# Side-chain changes in a minibinder for a DRTGG domain-containing protein

The target is a DRTGG domain-containing protein, or possibly one domain of it.

Target sequence: MGLTLSEVCEILEAEVFVGKEKMDRPFEAGFAADLMSDLLHLPTSGALLLSGLNNIQVLKSSVISGVGGVVLVRGKRPSKELIEEAEKHGLPLLATTFTMFTSCGRLFREGLRGVEDRL

Its binding site is mostly helical, and the binder is a 64-residue minibinder.

Starting design: DMELYRFYERVFKGYSNSKLERIRRPLYKRLKELEAIGDDRAQDIAFRIVIALYAIQMILEANQ

One side of the target's site includes Leu35, Met36, Ser37, Leu39, Leu40 and His41, and the other includes Gln57, Lys60, Ser61, Ile64 and Ser65. All structures and outcomes here are computed rather than measured, so read each binding effect as a prediction. Each candidate is made from the reference, the best design so far, and compared with it.

## Glutamate 35 to tyrosine

Changing glutamate 35 to tyrosine gives far worse predicted binding. Glu35, in the binder's second helix, rests against target Leu35 and Ser37 and hydrogen-bonds to the Ser37 side chain and the backbone of Met36 and Ser37. A bulky ring probably cannot reproduce those bonds, and no reliable bound structure emerges.

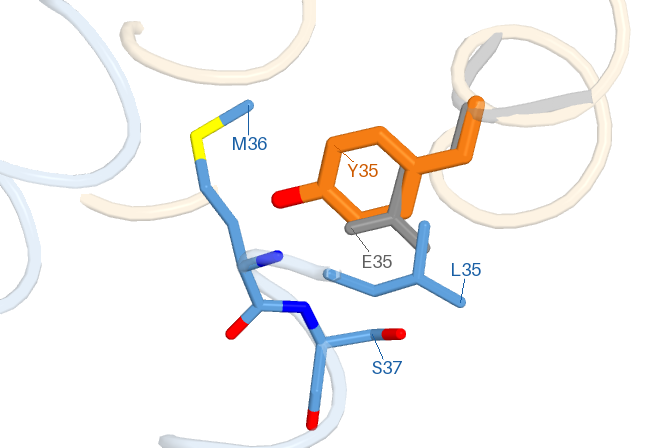
Glutamate 35 (old side chain, gray) to tyrosine (new, orange), overlaid on the reference pose beside target Leu35, Met36 and Ser37 (blue). Only one of the repeated predictions is pictured each time, with dashes for its possible hydrogen bonds; the text follows the consensus of the predictions, so the two can differ.

## Glutamate 35 to asparagine

With glutamate 35 changed to asparagine, the binder is predicted to bind far more weakly. Its placement is again uncertain. Asparagine can hydrogen-bond but is shorter and neutral, suggesting that reach or charge matters here.

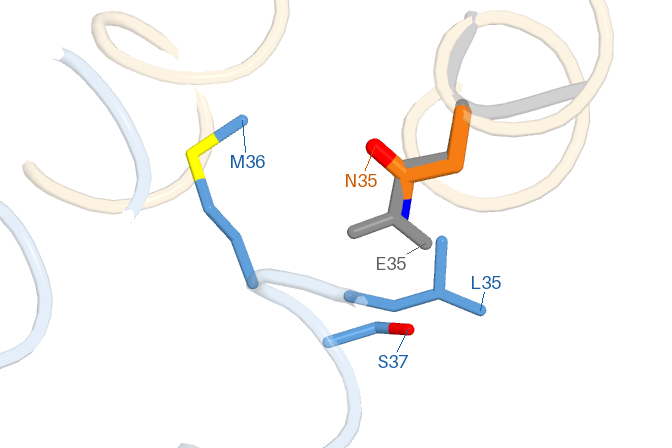
Glutamate 35 to asparagine, overlaid on the reference pose beside target Leu35, Met36 and Ser37.

## Tyrosine 28 to leucine, lysine 32 to glutamine, glutamate 35 to phenylalanine

Together, these second-helix changes appear highly detrimental to modeled binding. In the reference, Tyr28 lies against target Ser37, Leu40 and His41, while Lys32 grazes Ser37. The candidate cannot be placed with confidence. Losing Glu35 could be enough to explain that, though the other changes may contribute.

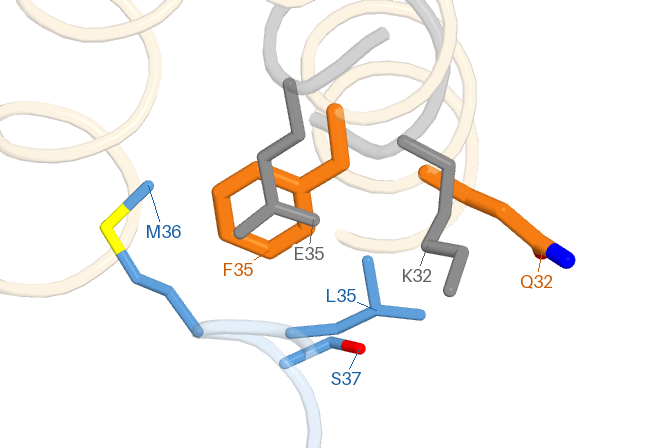
Glutamate 35 to phenylalanine and lysine 32 to glutamine, with target Leu35, Met36 and Ser37.

## Aspartate 40 to histidine

Changing aspartate 40 to histidine leaves the predicted hold neither tighter nor looser. Either residue, in the binder's third helix, only brushes target Gln57. Elsewhere, binder Tyr54 gains a hydrogen bond to the target's Ile64 backbone and loses contact with Leu40.

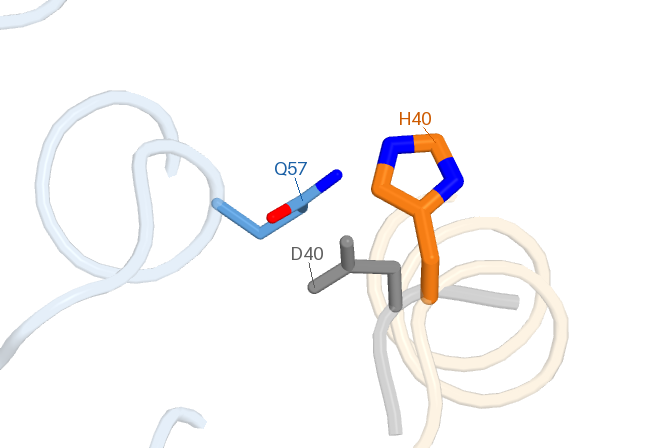
Aspartate 40 to histidine, near target Gln57.

## Tyrosine 54 to asparagine

Against the reference, tyrosine 54 to asparagine likely ties on predicted binding. This third-helix tyrosine contacts target Leu40, Ile64 and Ser65 and hydrogen-bonds to Ser65, whereas asparagine only skims Leu40 and Ile64. The contacts do not explain why this loss is tolerated.

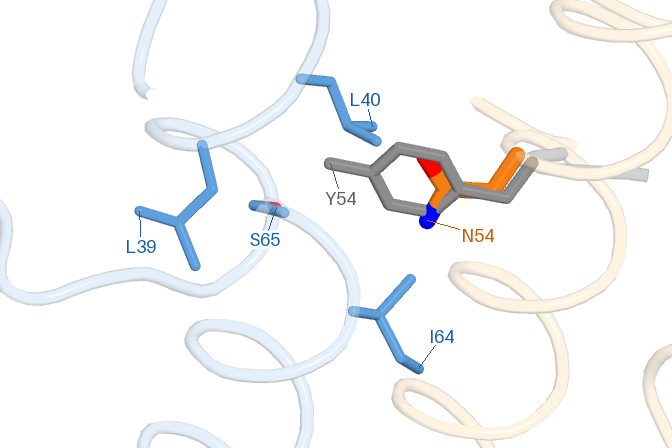
Tyrosine 54 to asparagine, with target Leu39, Leu40, Ile64 and Ser65.

## Aspartate 40 to phenylalanine

Aspartate 40 to phenylalanine comes out about equivalent in predicted binding. Like aspartate and histidine, phenylalanine hardly reaches target Gln57, so this position seems too peripheral to matter much. The starting design is still the reference.

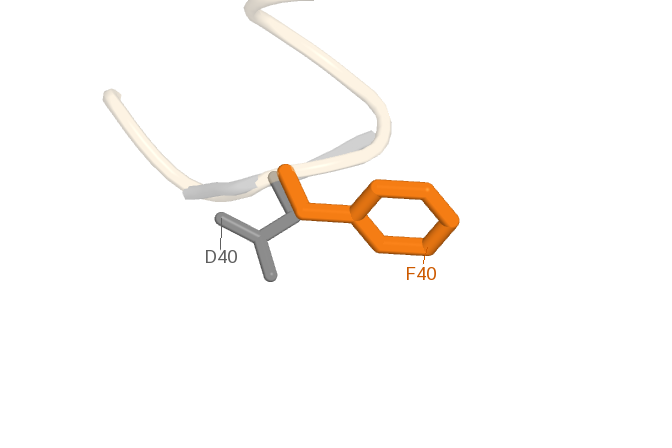
Aspartate 40 to phenylalanine, with no target residue close enough to draw.

## Glutamine 57 to lysine

With its own glutamine 57 changed to lysine, the binder is predicted to bind more strongly. The third-helix glutamine has no consistent target contact, but lysine hydrogen-bonds to the backbone of target Leu40. Its longer side chain probably brings an amino group within reach of a carbonyl oxygen. This candidate becomes the reference.

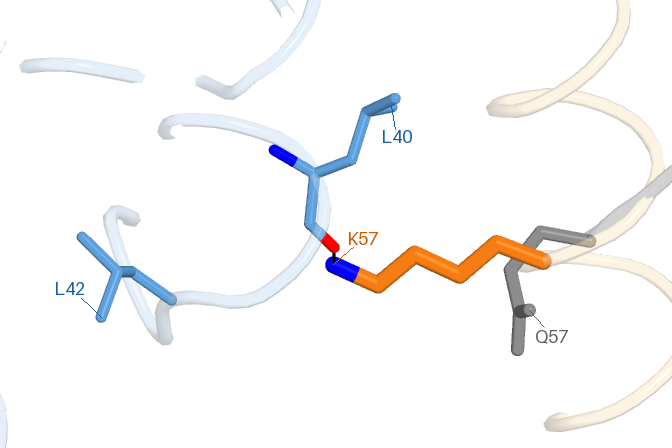
Binder glutamine 57 to lysine, with target Leu40 and Leu42.

## Alanine 46, phenylalanine 47 and isoleucine 51 to leucine

These three leucines in the third helix appear detrimental to modeled binding. Leu46 makes fuller contact with target Met36, and Leu51 keeps isoleucine's contact with Ile64. But where Phe47 spans target Met36, Gln57, Lys60, Ser61 and Ile64, Leu47 reaches only Gln57 and Lys60.

The binder's N-terminal end also gains contacts, while its Tyr28 loses target Ser37. The missing ring is a plausible cause, though this candidate does not isolate it. The reference stays.

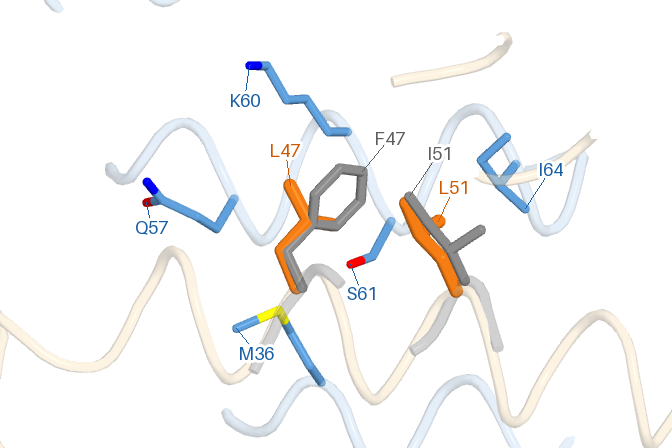
Phenylalanine 47 and isoleucine 51 to leucine, with target Met36, Gln57, Lys60, Ser61 and Ile64.

## Alanine 46 to phenylalanine

Changing alanine 46 to phenylalanine makes the predicted hold far looser. Alanine only grazes target Met36, and the candidate has no dependable bound arrangement. The gap is probably too narrow for a rigid ring: light contact need not mean spare room.

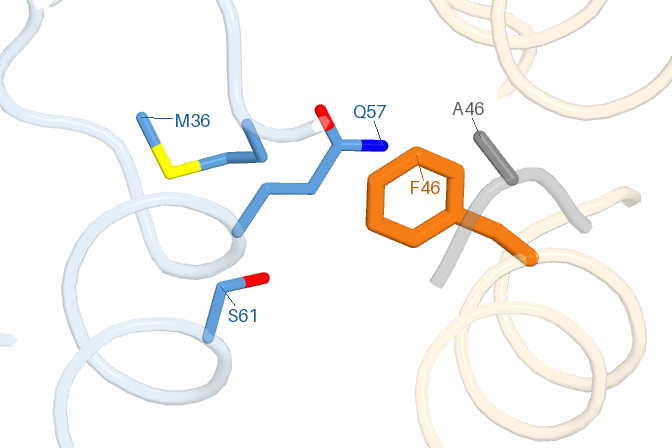
Alanine 46 to phenylalanine, with target Met36, Gln57 and Ser61.

## Valine 50 to phenylalanine

Against the reference, valine 50 to phenylalanine likely wins on predicted binding, by a wide margin. Valine, one helical turn beyond position 46, contacts only target Met36. Phenylalanine keeps that contact and adds Leu39, Leu40, Ser61 and Ile64, while binder Met2 also meets Ile64.

The ring seems to fill a largely hydrophobic hollow between the two sides of the site, shielding it from water. Phe50 joins Lys57 in the reference.

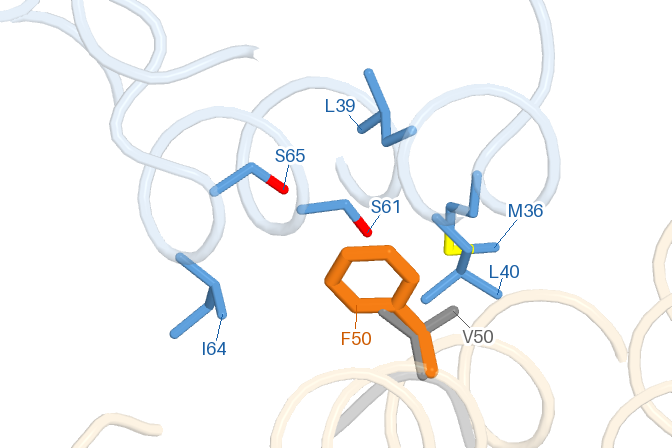
Valine 50 to phenylalanine, with target Met36, Leu39, Leu40, Ser61, Ile64 and Ser65.

## Glutamate 9 to valine, glutamine 43 to methionine, alanine 46 to glycine

This combination gives better predicted binding. Position 9, in the first helix, has no lasting target contact either way, and glycine brushes target Met36 as alanine does. In the third helix, Met43 keeps glutamine's contact with target Gln57 and adds Met36.

That nonpolar contact may explain the gain, but no change is tested alone. All three carry forward.

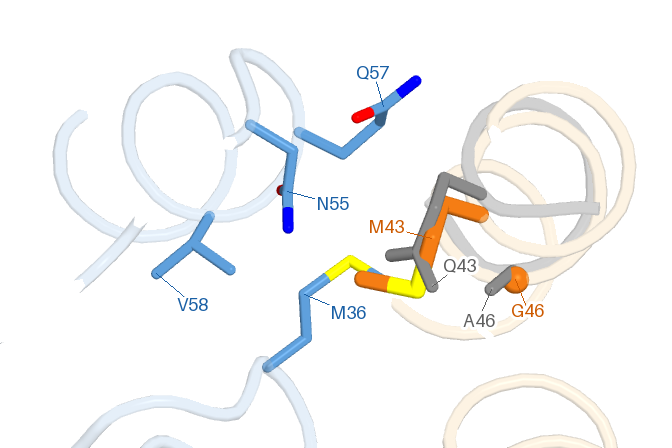
Glutamine 43 to methionine and alanine 46 to glycine, with target Met36, Asn55, Gln57 and Val58.

## Leucine 53 to valine

With leucine 53 changed to valine, the binder is expected to bind about as strongly as the reference. Both side chains reach target Leu40 from the third helix, so the smaller one seems sufficient. Binder Lys57 loses its hydrogen bond to the Leu40 backbone without evident cost, a reason for caution about that bond's importance. The reference keeps leucine.

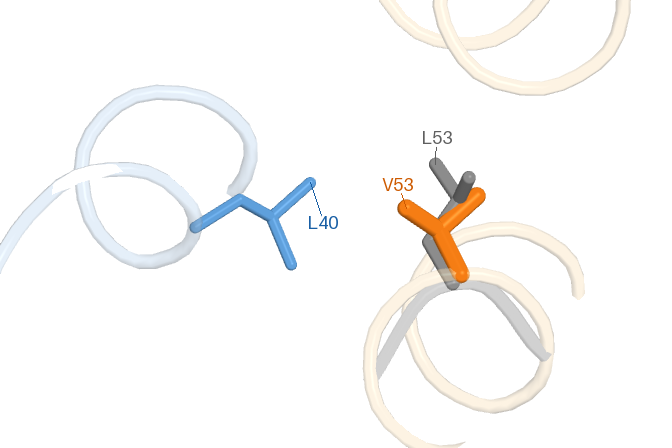
Leucine 53 to valine, beside target Leu40.

## Phenylalanine 50 to arginine

Phenylalanine 50 to arginine appears severely detrimental to modeled binding. No convincing complex emerges. The change removes the ring nestled among target Met36, Leu39, Leu40, Ser61 and Ile64, and burying a charge in those mostly oily surroundings is probably costly.

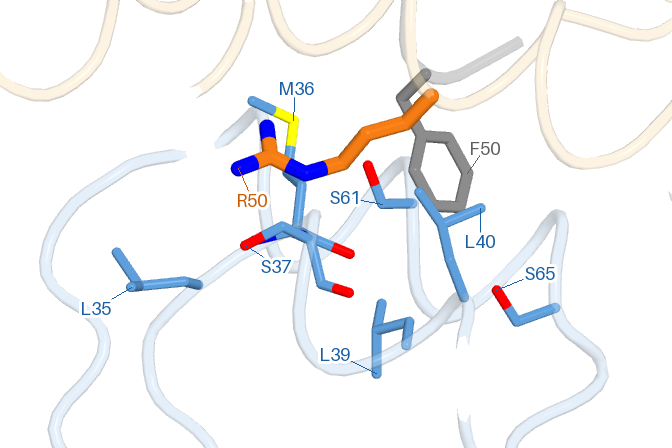
Phenylalanine 50 to arginine, overlaid on the reference pose among target residues including Met36, Leu39, Leu40 and Ser61.

## Phenylalanine 47 to methionine

Changing phenylalanine 47 to methionine loosens the predicted hold. Methionine retains target Met36, Gln57, Lys60 and Ser61 but loses Ile64. A flexible chain seems to cover this surface less well than a flat ring, consistent with the earlier leucine candidate.

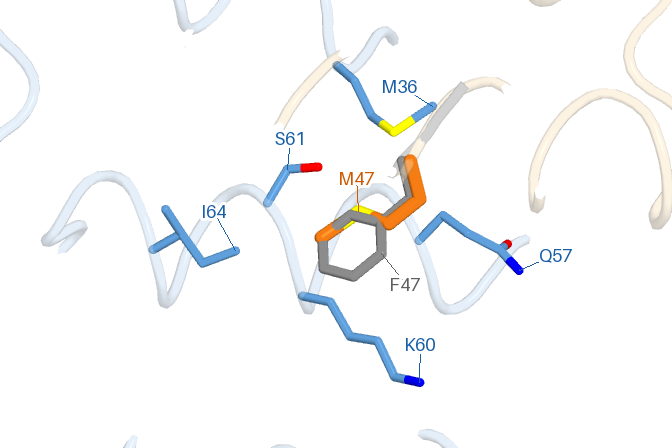
Phenylalanine 47 to methionine, with target Met36, Gln57, Lys60, Ser61 and Ile64.

## Isoleucine 23 to threonine, alanine 52 to proline, isoleucine 59 to valine

Against the reference, this trio likely ties on predicted binding. None of these second- and third-helix positions consistently touches the target, before or after. Proline can strain a helix, and binder Tyr5, Lys32 and Tyr54 gain contacts, but no net effect shows. The changes are not kept.

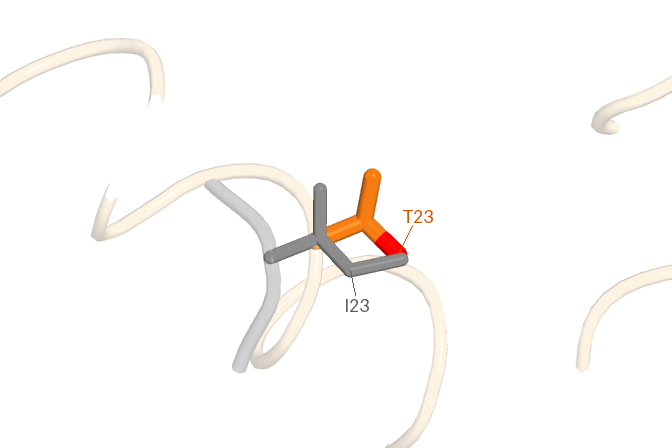
Isoleucine 23 to threonine, with no target residue close enough to draw.

## Phenylalanine 47 to tyrosine

Phenylalanine 47 to tyrosine is about equivalent in predicted binding. Both rings cover target Met36, Gln57, Lys60, Ser61 and Ile64, suggesting that the aromatic surface matters and the hydroxyl adds little. The reference keeps phenylalanine.

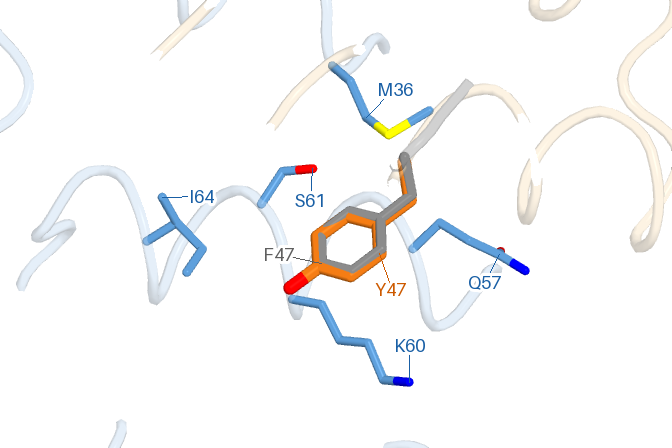
Phenylalanine 47 to tyrosine, with target Met36, Gln57, Lys60, Ser61 and Ile64.

## The resulting design

The best design overall carries glutamate 9 to valine, glutamine 43 to methionine, alanine 46 to glycine, valine 50 to phenylalanine and glutamine 57 to lysine. Its interface is modeled with confidence, and its predicted binding is far better than the starting design's.

Final sequence: DMELYRFYVRVFKGYSNSKLERIRRPLYKRLKELEAIGDDRAMDIGFRIFIALYAIKMILEANQ

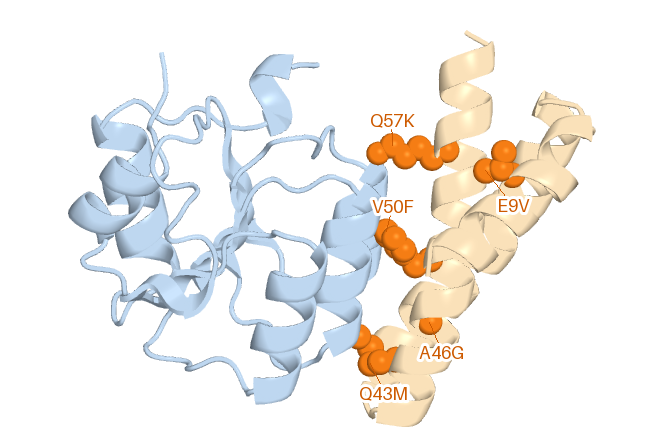
The whole final complex, with the target pale blue, the binder pale orange and side chains that differ from the start as orange spheres.

## What this target wants from a binder

The predictions favor an aromatic center with polar anchors nearby. On the binder, that means phenylalanine at 50 to bridge target Met36, Leu39, Leu40 and Ile64, phenylalanine or tyrosine at 47, and glutamate at 35 to hydrogen-bond with target Met36 and Ser37. They also favor lysine at 57, near the backbone of target Leu40 and Leu42. Methionine at 43 and glycine at 46 are supported only as a group with valine at 9.

Binder positions 40, 53 and 54 tolerate the replacements tried. The predictions argue against replacing Glu35, removing the ring at 47, crowding position 46 with phenylalanine or putting arginine at 50.